Designing a minibinder against a DUF600 protein

The target, a DUF600 domain-containing protein from an unclassified Massilia: MNQTMSEEFYQKIGSEALSWVEDYGGKMLVYAELDDGFIAASMVYESKTPGEATFKFCPSELQDVITSFWENWNKTAGNKTWKVLIYLINSDDFSIDLIYPDQIDPNETATDRRTRIFKSHFPSSRIDYSDPELDDDN

The starting binder, 74 residues long: DKYLRAALNRAGLDFLAYLRAGDPAKALALLIRVMTEVYRDEGLDPAKAAAEARKSFERAIKMARKLPIRFRDQ

Structure prediction before any mutation:
């Protein structure tokens, strides 16, 4: 376990994620799935309006920090490669879960896994998945 | 095209993975399933989701290519 390096990355991920949200109500989850050849990172955060939450893909800057964490983790002797990062911020507290491949149900798609995790952490919020940043072909 | 966008925000990683593996049938099946969930969530008739997903499949591919899912160069 690389305590000092990991703590530096945890602080950097949290500060970077918080810099990219507006109307933030104090609760956010960053979900990242990594494998050879890709990163898919997204987040859900509650607004200041109770019961409302917003889905966003993580911006490139946050993806870069998470990728750097994953790469440095893998280079550290004794570390097992994780596949999913769950980074929860709740008011002044945070928690980090690393999910390893042997903990992943092979019959559950990445889509369903992420949805289940978002719902489990935001059970009283409606999550708005209609992020306008995707282009429409009108 | 709020609903197609919501579907791809939910399913984009798996959708792209099926396309990259050369399996558009699985990509379409996923789109149908997730569009059905989106329609249900939005109070639309879920029975119409499959037809709309089929009609929108080529547009879904174009939109999915713009998702910020990054592949790392090794």

The target site combines a hydrophobic patch (Phe38, Ala40, Phe55, Phe57), a strand edge around Ile39, a helix bearing Thr111, Asp112 and Arg114, and an acidic loop from Tyr129 to Asp135. The binder meets it mainly with its first helix and C-terminal tail. Every structure and outcome here is a computer prediction, not a laboratory measurement.

What is the net effect on binding of R5W + R70G in the starting design? A predicted loss. Binder Arg5 hydrogen bonds to the backbone of target Asp131 and lies against Pro132 and Leu134, whereas tryptophan keeps only Leu134. Gly70 retains the backbone bond to target Ile39 but has no side chain to rest on Gln63. Either mutation could be responsible.

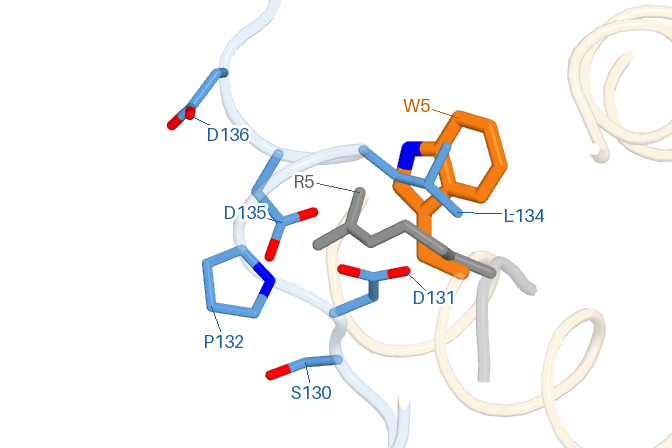
R5W beside target Asp131, Pro132 and Leu134, with the old side chain gray, the new one orange and target residues blue. Here and below, any dashes link polar atoms that lie close in one sampled model; a bond that most other predictions lack is treated as absent in the text.

Is N9R positive, negative or null for affinity? Negative, the prediction says. Binder Asn9 sits against target Phe55 and Phe57 and hydrogen bonds to Arg114 and the Tyr129 backbone. Arginine keeps all this and adds a salt bridge to target Asp135, but binder Arg5 and Leu67 lose touch with target Leu134. The longer side chain may disturb the packing around it.

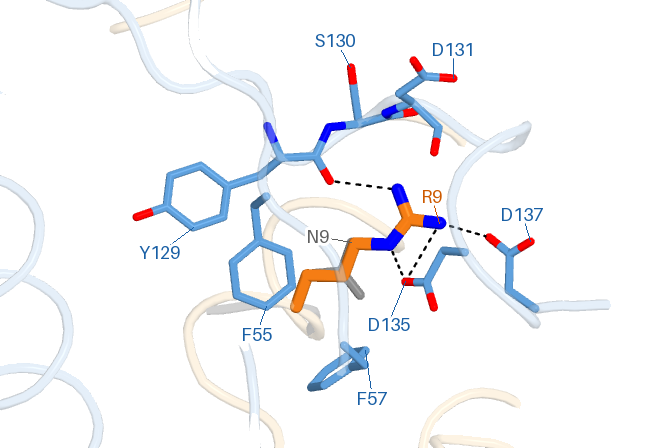
N9R with target Phe55, Phe57, Tyr129 and Asp135.

Is K2T + V34N tolerated without loss of affinity? No, predicted affinity falls sharply. Threonine gives up most of binder Lys2's contact with target Ser130, while residue 34 only grazes target Thr111 before and after. The contacts hardly explain so large a drop, though a polar asparagine might unsettle the binder's second helix.

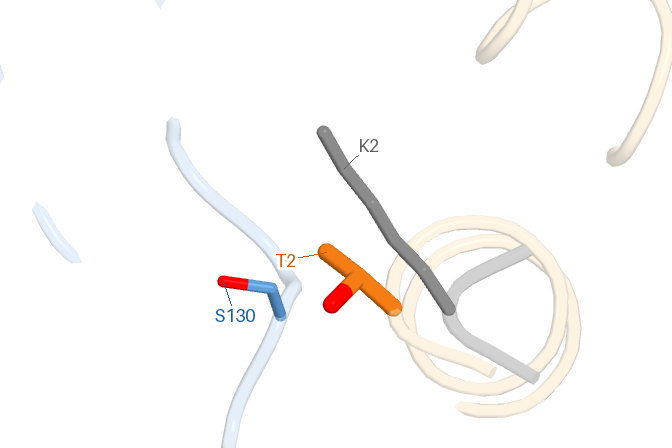
K2T next to target Ser130.

What does R33H do to binding overall? It brings a modelled loss. Binder Arg33, on the second helix, forms a salt bridge with target Asp112, which histidine reduces to a hydrogen bond. A long, positive side chain probably suits this carboxylate better.

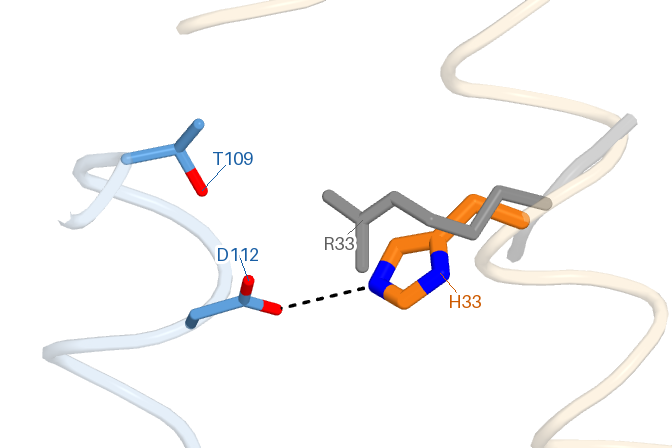
R33H near target Thr109 and Asp112.

How does N9F + L67I rate for affinity? Strongly negative, by prediction. Phe9 spreads onto target Tyr129 and Leu134 but cannot make asparagine's hydrogen bond to the Tyr129 backbone. In the tail, Ile67 holds target Phe57 and lets go of Leu134. The added hydrophobic surface does not appear to repay these losses.

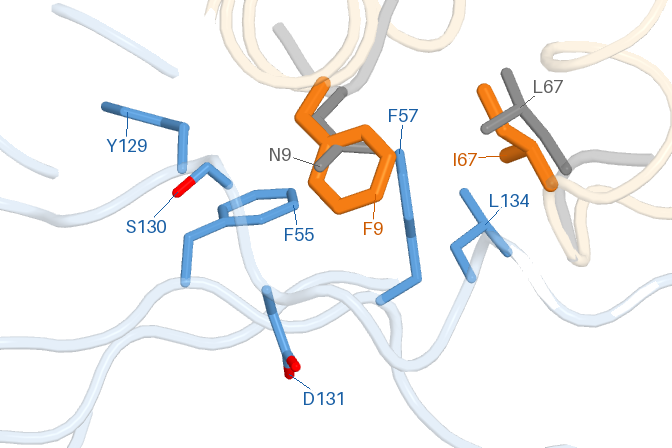
N9F + L67I among target Phe55, Phe57, Tyr129 and Leu134.

Can the binder take V34I without losing affinity? Yes, and predicted affinity even improves, making this the best design so far. Like valine, isoleucine only brushes target Thr111, while binder Ile69 gains contact with target Phe57. That contact also appears in losing rounds, so the cause is unclear.

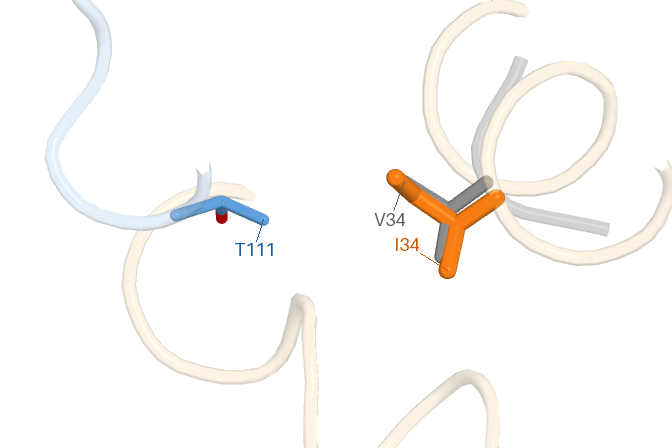
V34I beside target Thr111.

What is the net effect of adding R5Q + A6M to the best design so far? A computed gain, and both mutations are carried forward. Residue 5 trades target Ser130 and Pro132 for Leu134 and Asp135. Met6 lies on target Tyr129 and Ser130 as alanine does, but offers more nonpolar surface. Binder Arg70 also gains hydrogen bonds to target Ser60. Neither mutation can be credited alone.

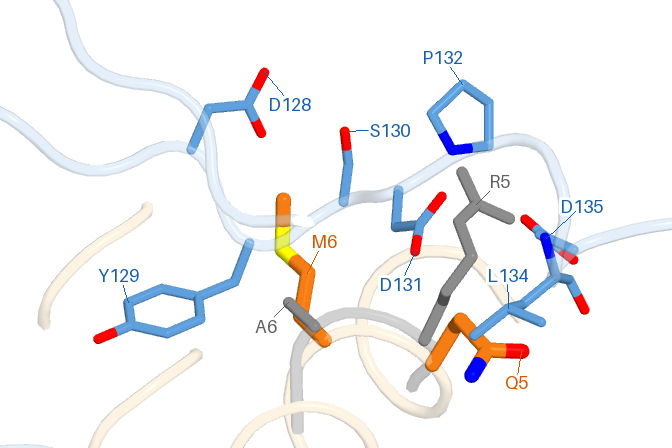
R5Q + A6M along the target loop from Asp128 to Asp135.

Does M6E + R70K count as positive, negative or null? Very negative for predicted affinity. Glu6 puts a negative charge near target Asp128, where repulsion is likely. Lys70 keeps arginine's salt bridge to target Asp64 but loses Ser60 and Gln63, perhaps because an amine cannot engage as many partners as a guanidinium group.

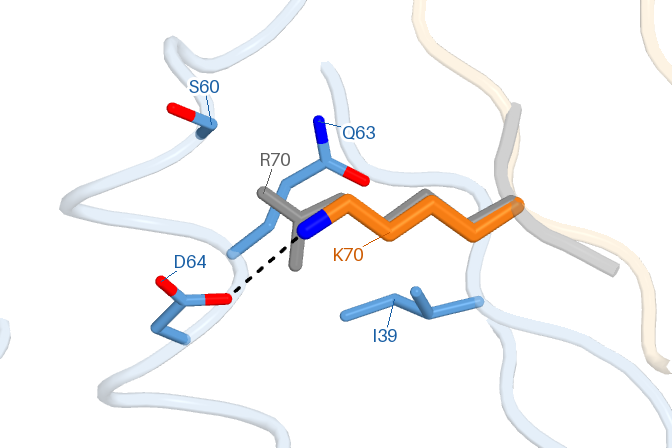
R70K with target Ile39, Ser60, Gln63 and Asp64.

Does affinity survive A11K + E42V + L67I + F71R? No, much of it is predicted to go. Lys11 gains a salt bridge to target Asp112 and Ile67 reaches Leu134, but Val42 forfeits the bridge to target Arg126 and Arg71 abandons Phe38. The binder shifts, pulling its Leu13 off target Phe38 and its Asn9 off Phe57. Uncovering these aromatic rings plausibly outweighs the new charge pair.

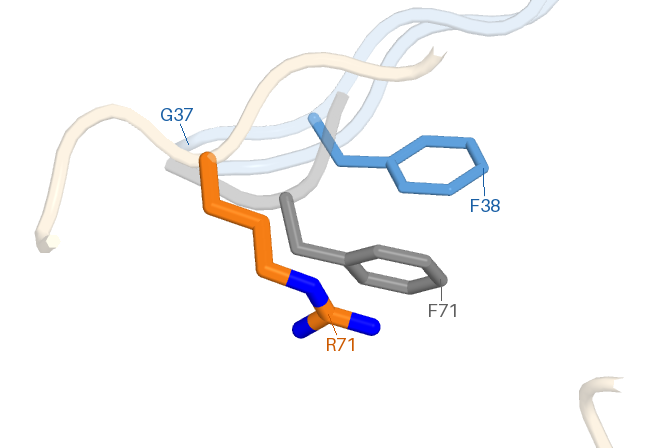
F71R beside target Gly37 and Phe38.

Where does I34L + E42D + R70Q + F71Y leave binding? At a large predicted loss. Leu34 and Tyr71 preserve the contacts with target Thr111 and Phe38. Asp42, however, seems too short to reach target Arg126, and neutral Gln70 loses target Asp64 and Ser60. The broken salt bridges are likely culprits, though neither is tested separately.

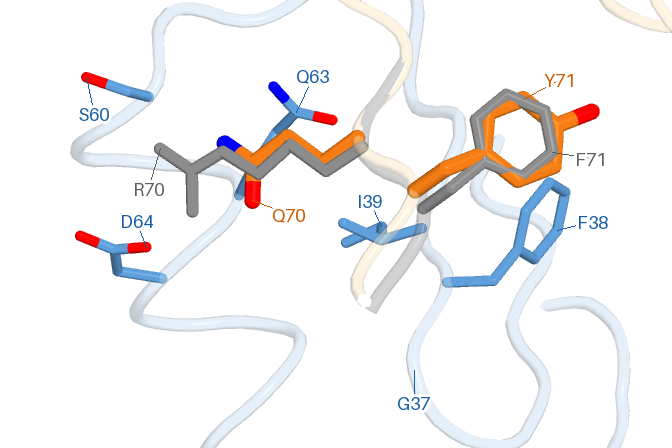
R70Q + F71Y with target Phe38, Ile39, Ser60, Gln63 and Asp64.

How should K2N + A17L + I34V + E58D be rated for affinity? Positive in the prediction, so it becomes the best design so far. Leu17, on the first helix, reaches target Phe38, which alanine does not. Asn2 hardly meets the target, Asp58 has no lasting contact, and residue 34 reverts to valine, easing off target Thr111. The new hydrophobic contact is the likeliest benefit, but all four mutations arrive together.

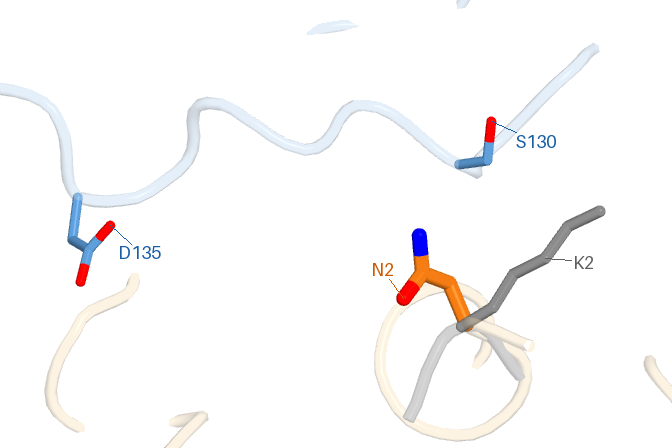
K2N near target Ser130 and Asp135.

Is L13S tolerated? No, modelled affinity drops. Binder Leu13 spans target Phe38 and Ala40, while serine touches only Phe38. A small polar group probably leaves this hydrophobic surface poorly covered.

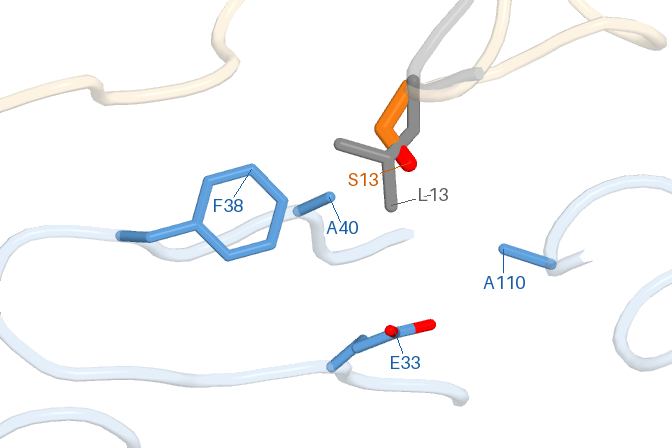
L13S with target Glu33, Phe38, Ala40 and Ala110.

What is the net result of L17A? A loss in predicted binding. Returning to alanine removes this position's contact with target Phe38. Because the mutation stands alone, it supports the idea that Leu17 contributes to the earlier gain.

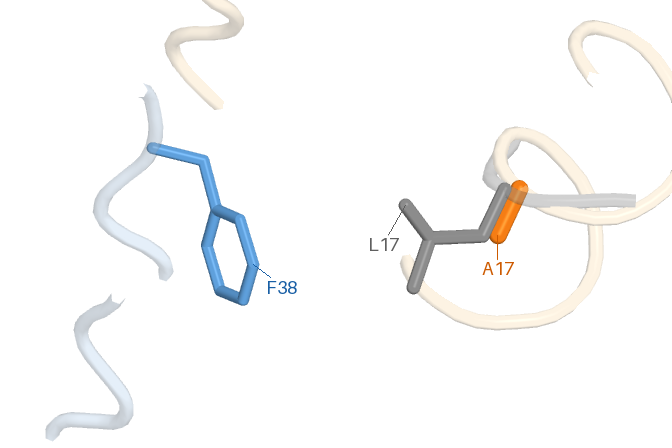
L17A opposite target Phe38.

Is N9W a positive, negative or null change? Strongly negative for computed affinity. Tryptophan lies against target Phe55, Phe57 and Tyr129 but loses the bond to the Tyr129 backbone, and binder Gln5 leaves target Leu134. As with arginine and phenylalanine, the space appears to suit something smaller.

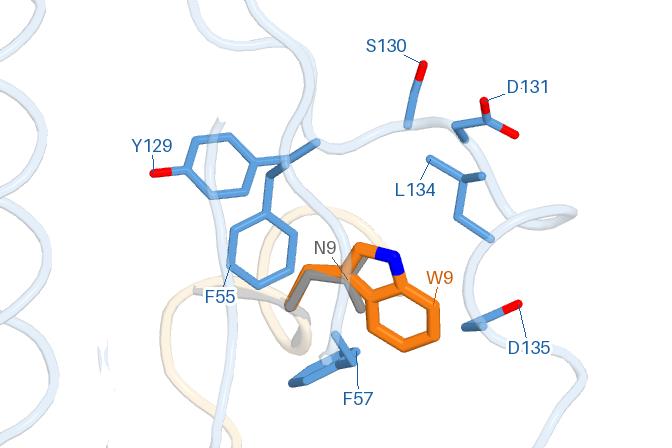
N9W among target Phe55, Phe57, Tyr129 and Leu134.

Can N2R + N9I + K66P + I69M be made at no cost to affinity? No, the prediction is far poorer, and the binder cannot be placed reliably, so its new contacts are unknown. On chemical grounds, Ile9 lacks asparagine's hydrogen-bonding amide, and Pro66 could distort the end of the third helix, just ahead of the tail.

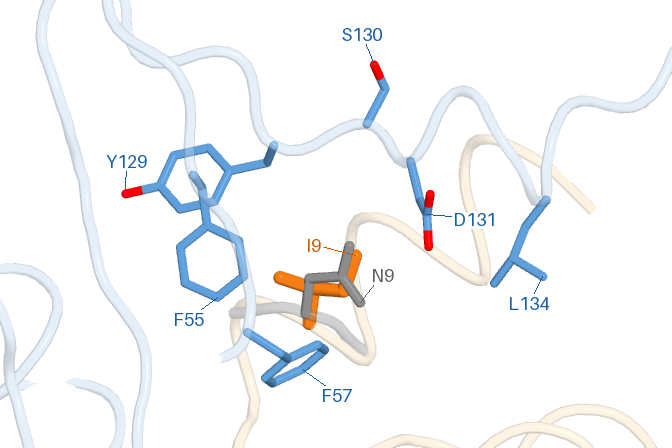
N9I with target Phe55, Phe57 and Tyr129.

What is the net effect on binding of Q5R + E42Y + D58S + I69F? A large computed loss. Arg5 regains target Ser130 and Pro132, and Ser58 stays clear of the target. Tyr42 rests against target Arg126 without a salt bridge. Phe69 keeps target Ala40 and Phe57, but binder Leu17 slips off target Phe38 and binder Arg70 off Gln63. Crowding by the new ring and the missing charge pair may both contribute.

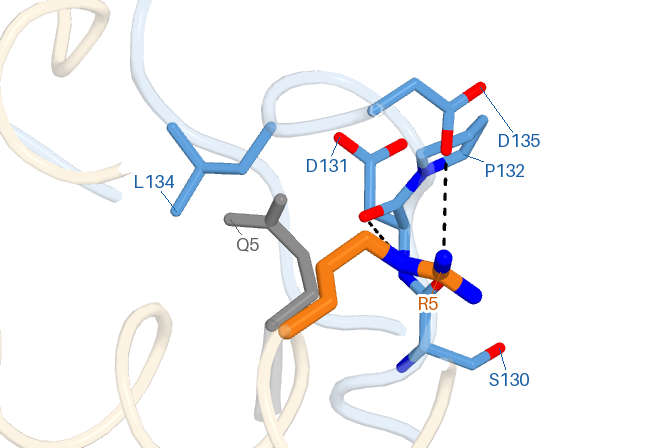
Q5R beside target Ser130, Pro132 and Leu134.

The best design overall comes from round 11 and carries K2N + R5Q + A6M + A17L + E58D. It is predicted to bind far better than the starting design, with a confidently modelled interface.

Its sequence: DNYLQMALNRAGLDFLLYLRAGDPAKALALLIRVMTEVYRDEGLDPAKAAAEARKSFDRAIKMARKLPIRFRDQ

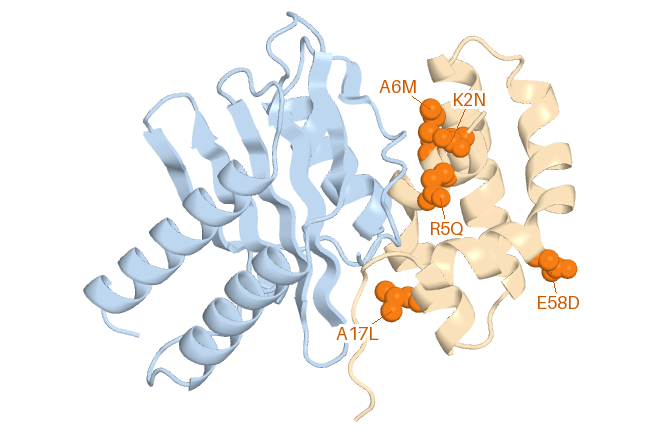
The final complex, with the target pale blue, the binder pale orange and side chains that differ from the start as orange spheres.

The predictions favor a binder that covers the target's hydrophobic patch with well-fitted nonpolar side chains. Binder Leu13 and Leu17 on target Phe38 have the most direct support, while Phe71 joins them there and Leu67 and Ile69 cover target Phe57. Position 9 does best with compact, polar asparagine, and Gln5 with Met6 suits the target's acidic loop. Binder Arg10 and Asp14 hydrogen bond to target Arg114 and Thr111, and the backbone of binder Arg70 and Arg72 pairs with target Ile39 and Gly37, although the worth of these bonds is untested.

The favored charge pairs are binder Arg33 with target Asp112, binder Glu42 with target Arg126 and binder Arg70 with target Asp64, and only the first is tested alone. Valine or isoleucine serves at binder position 34. The predictions argue against bulk at position 9, small side chains at 13 and 17, and shortening or neutralizing the salt-bridge partners. With less certainty, they also disfavor an acid at position 6 and a charge at 71.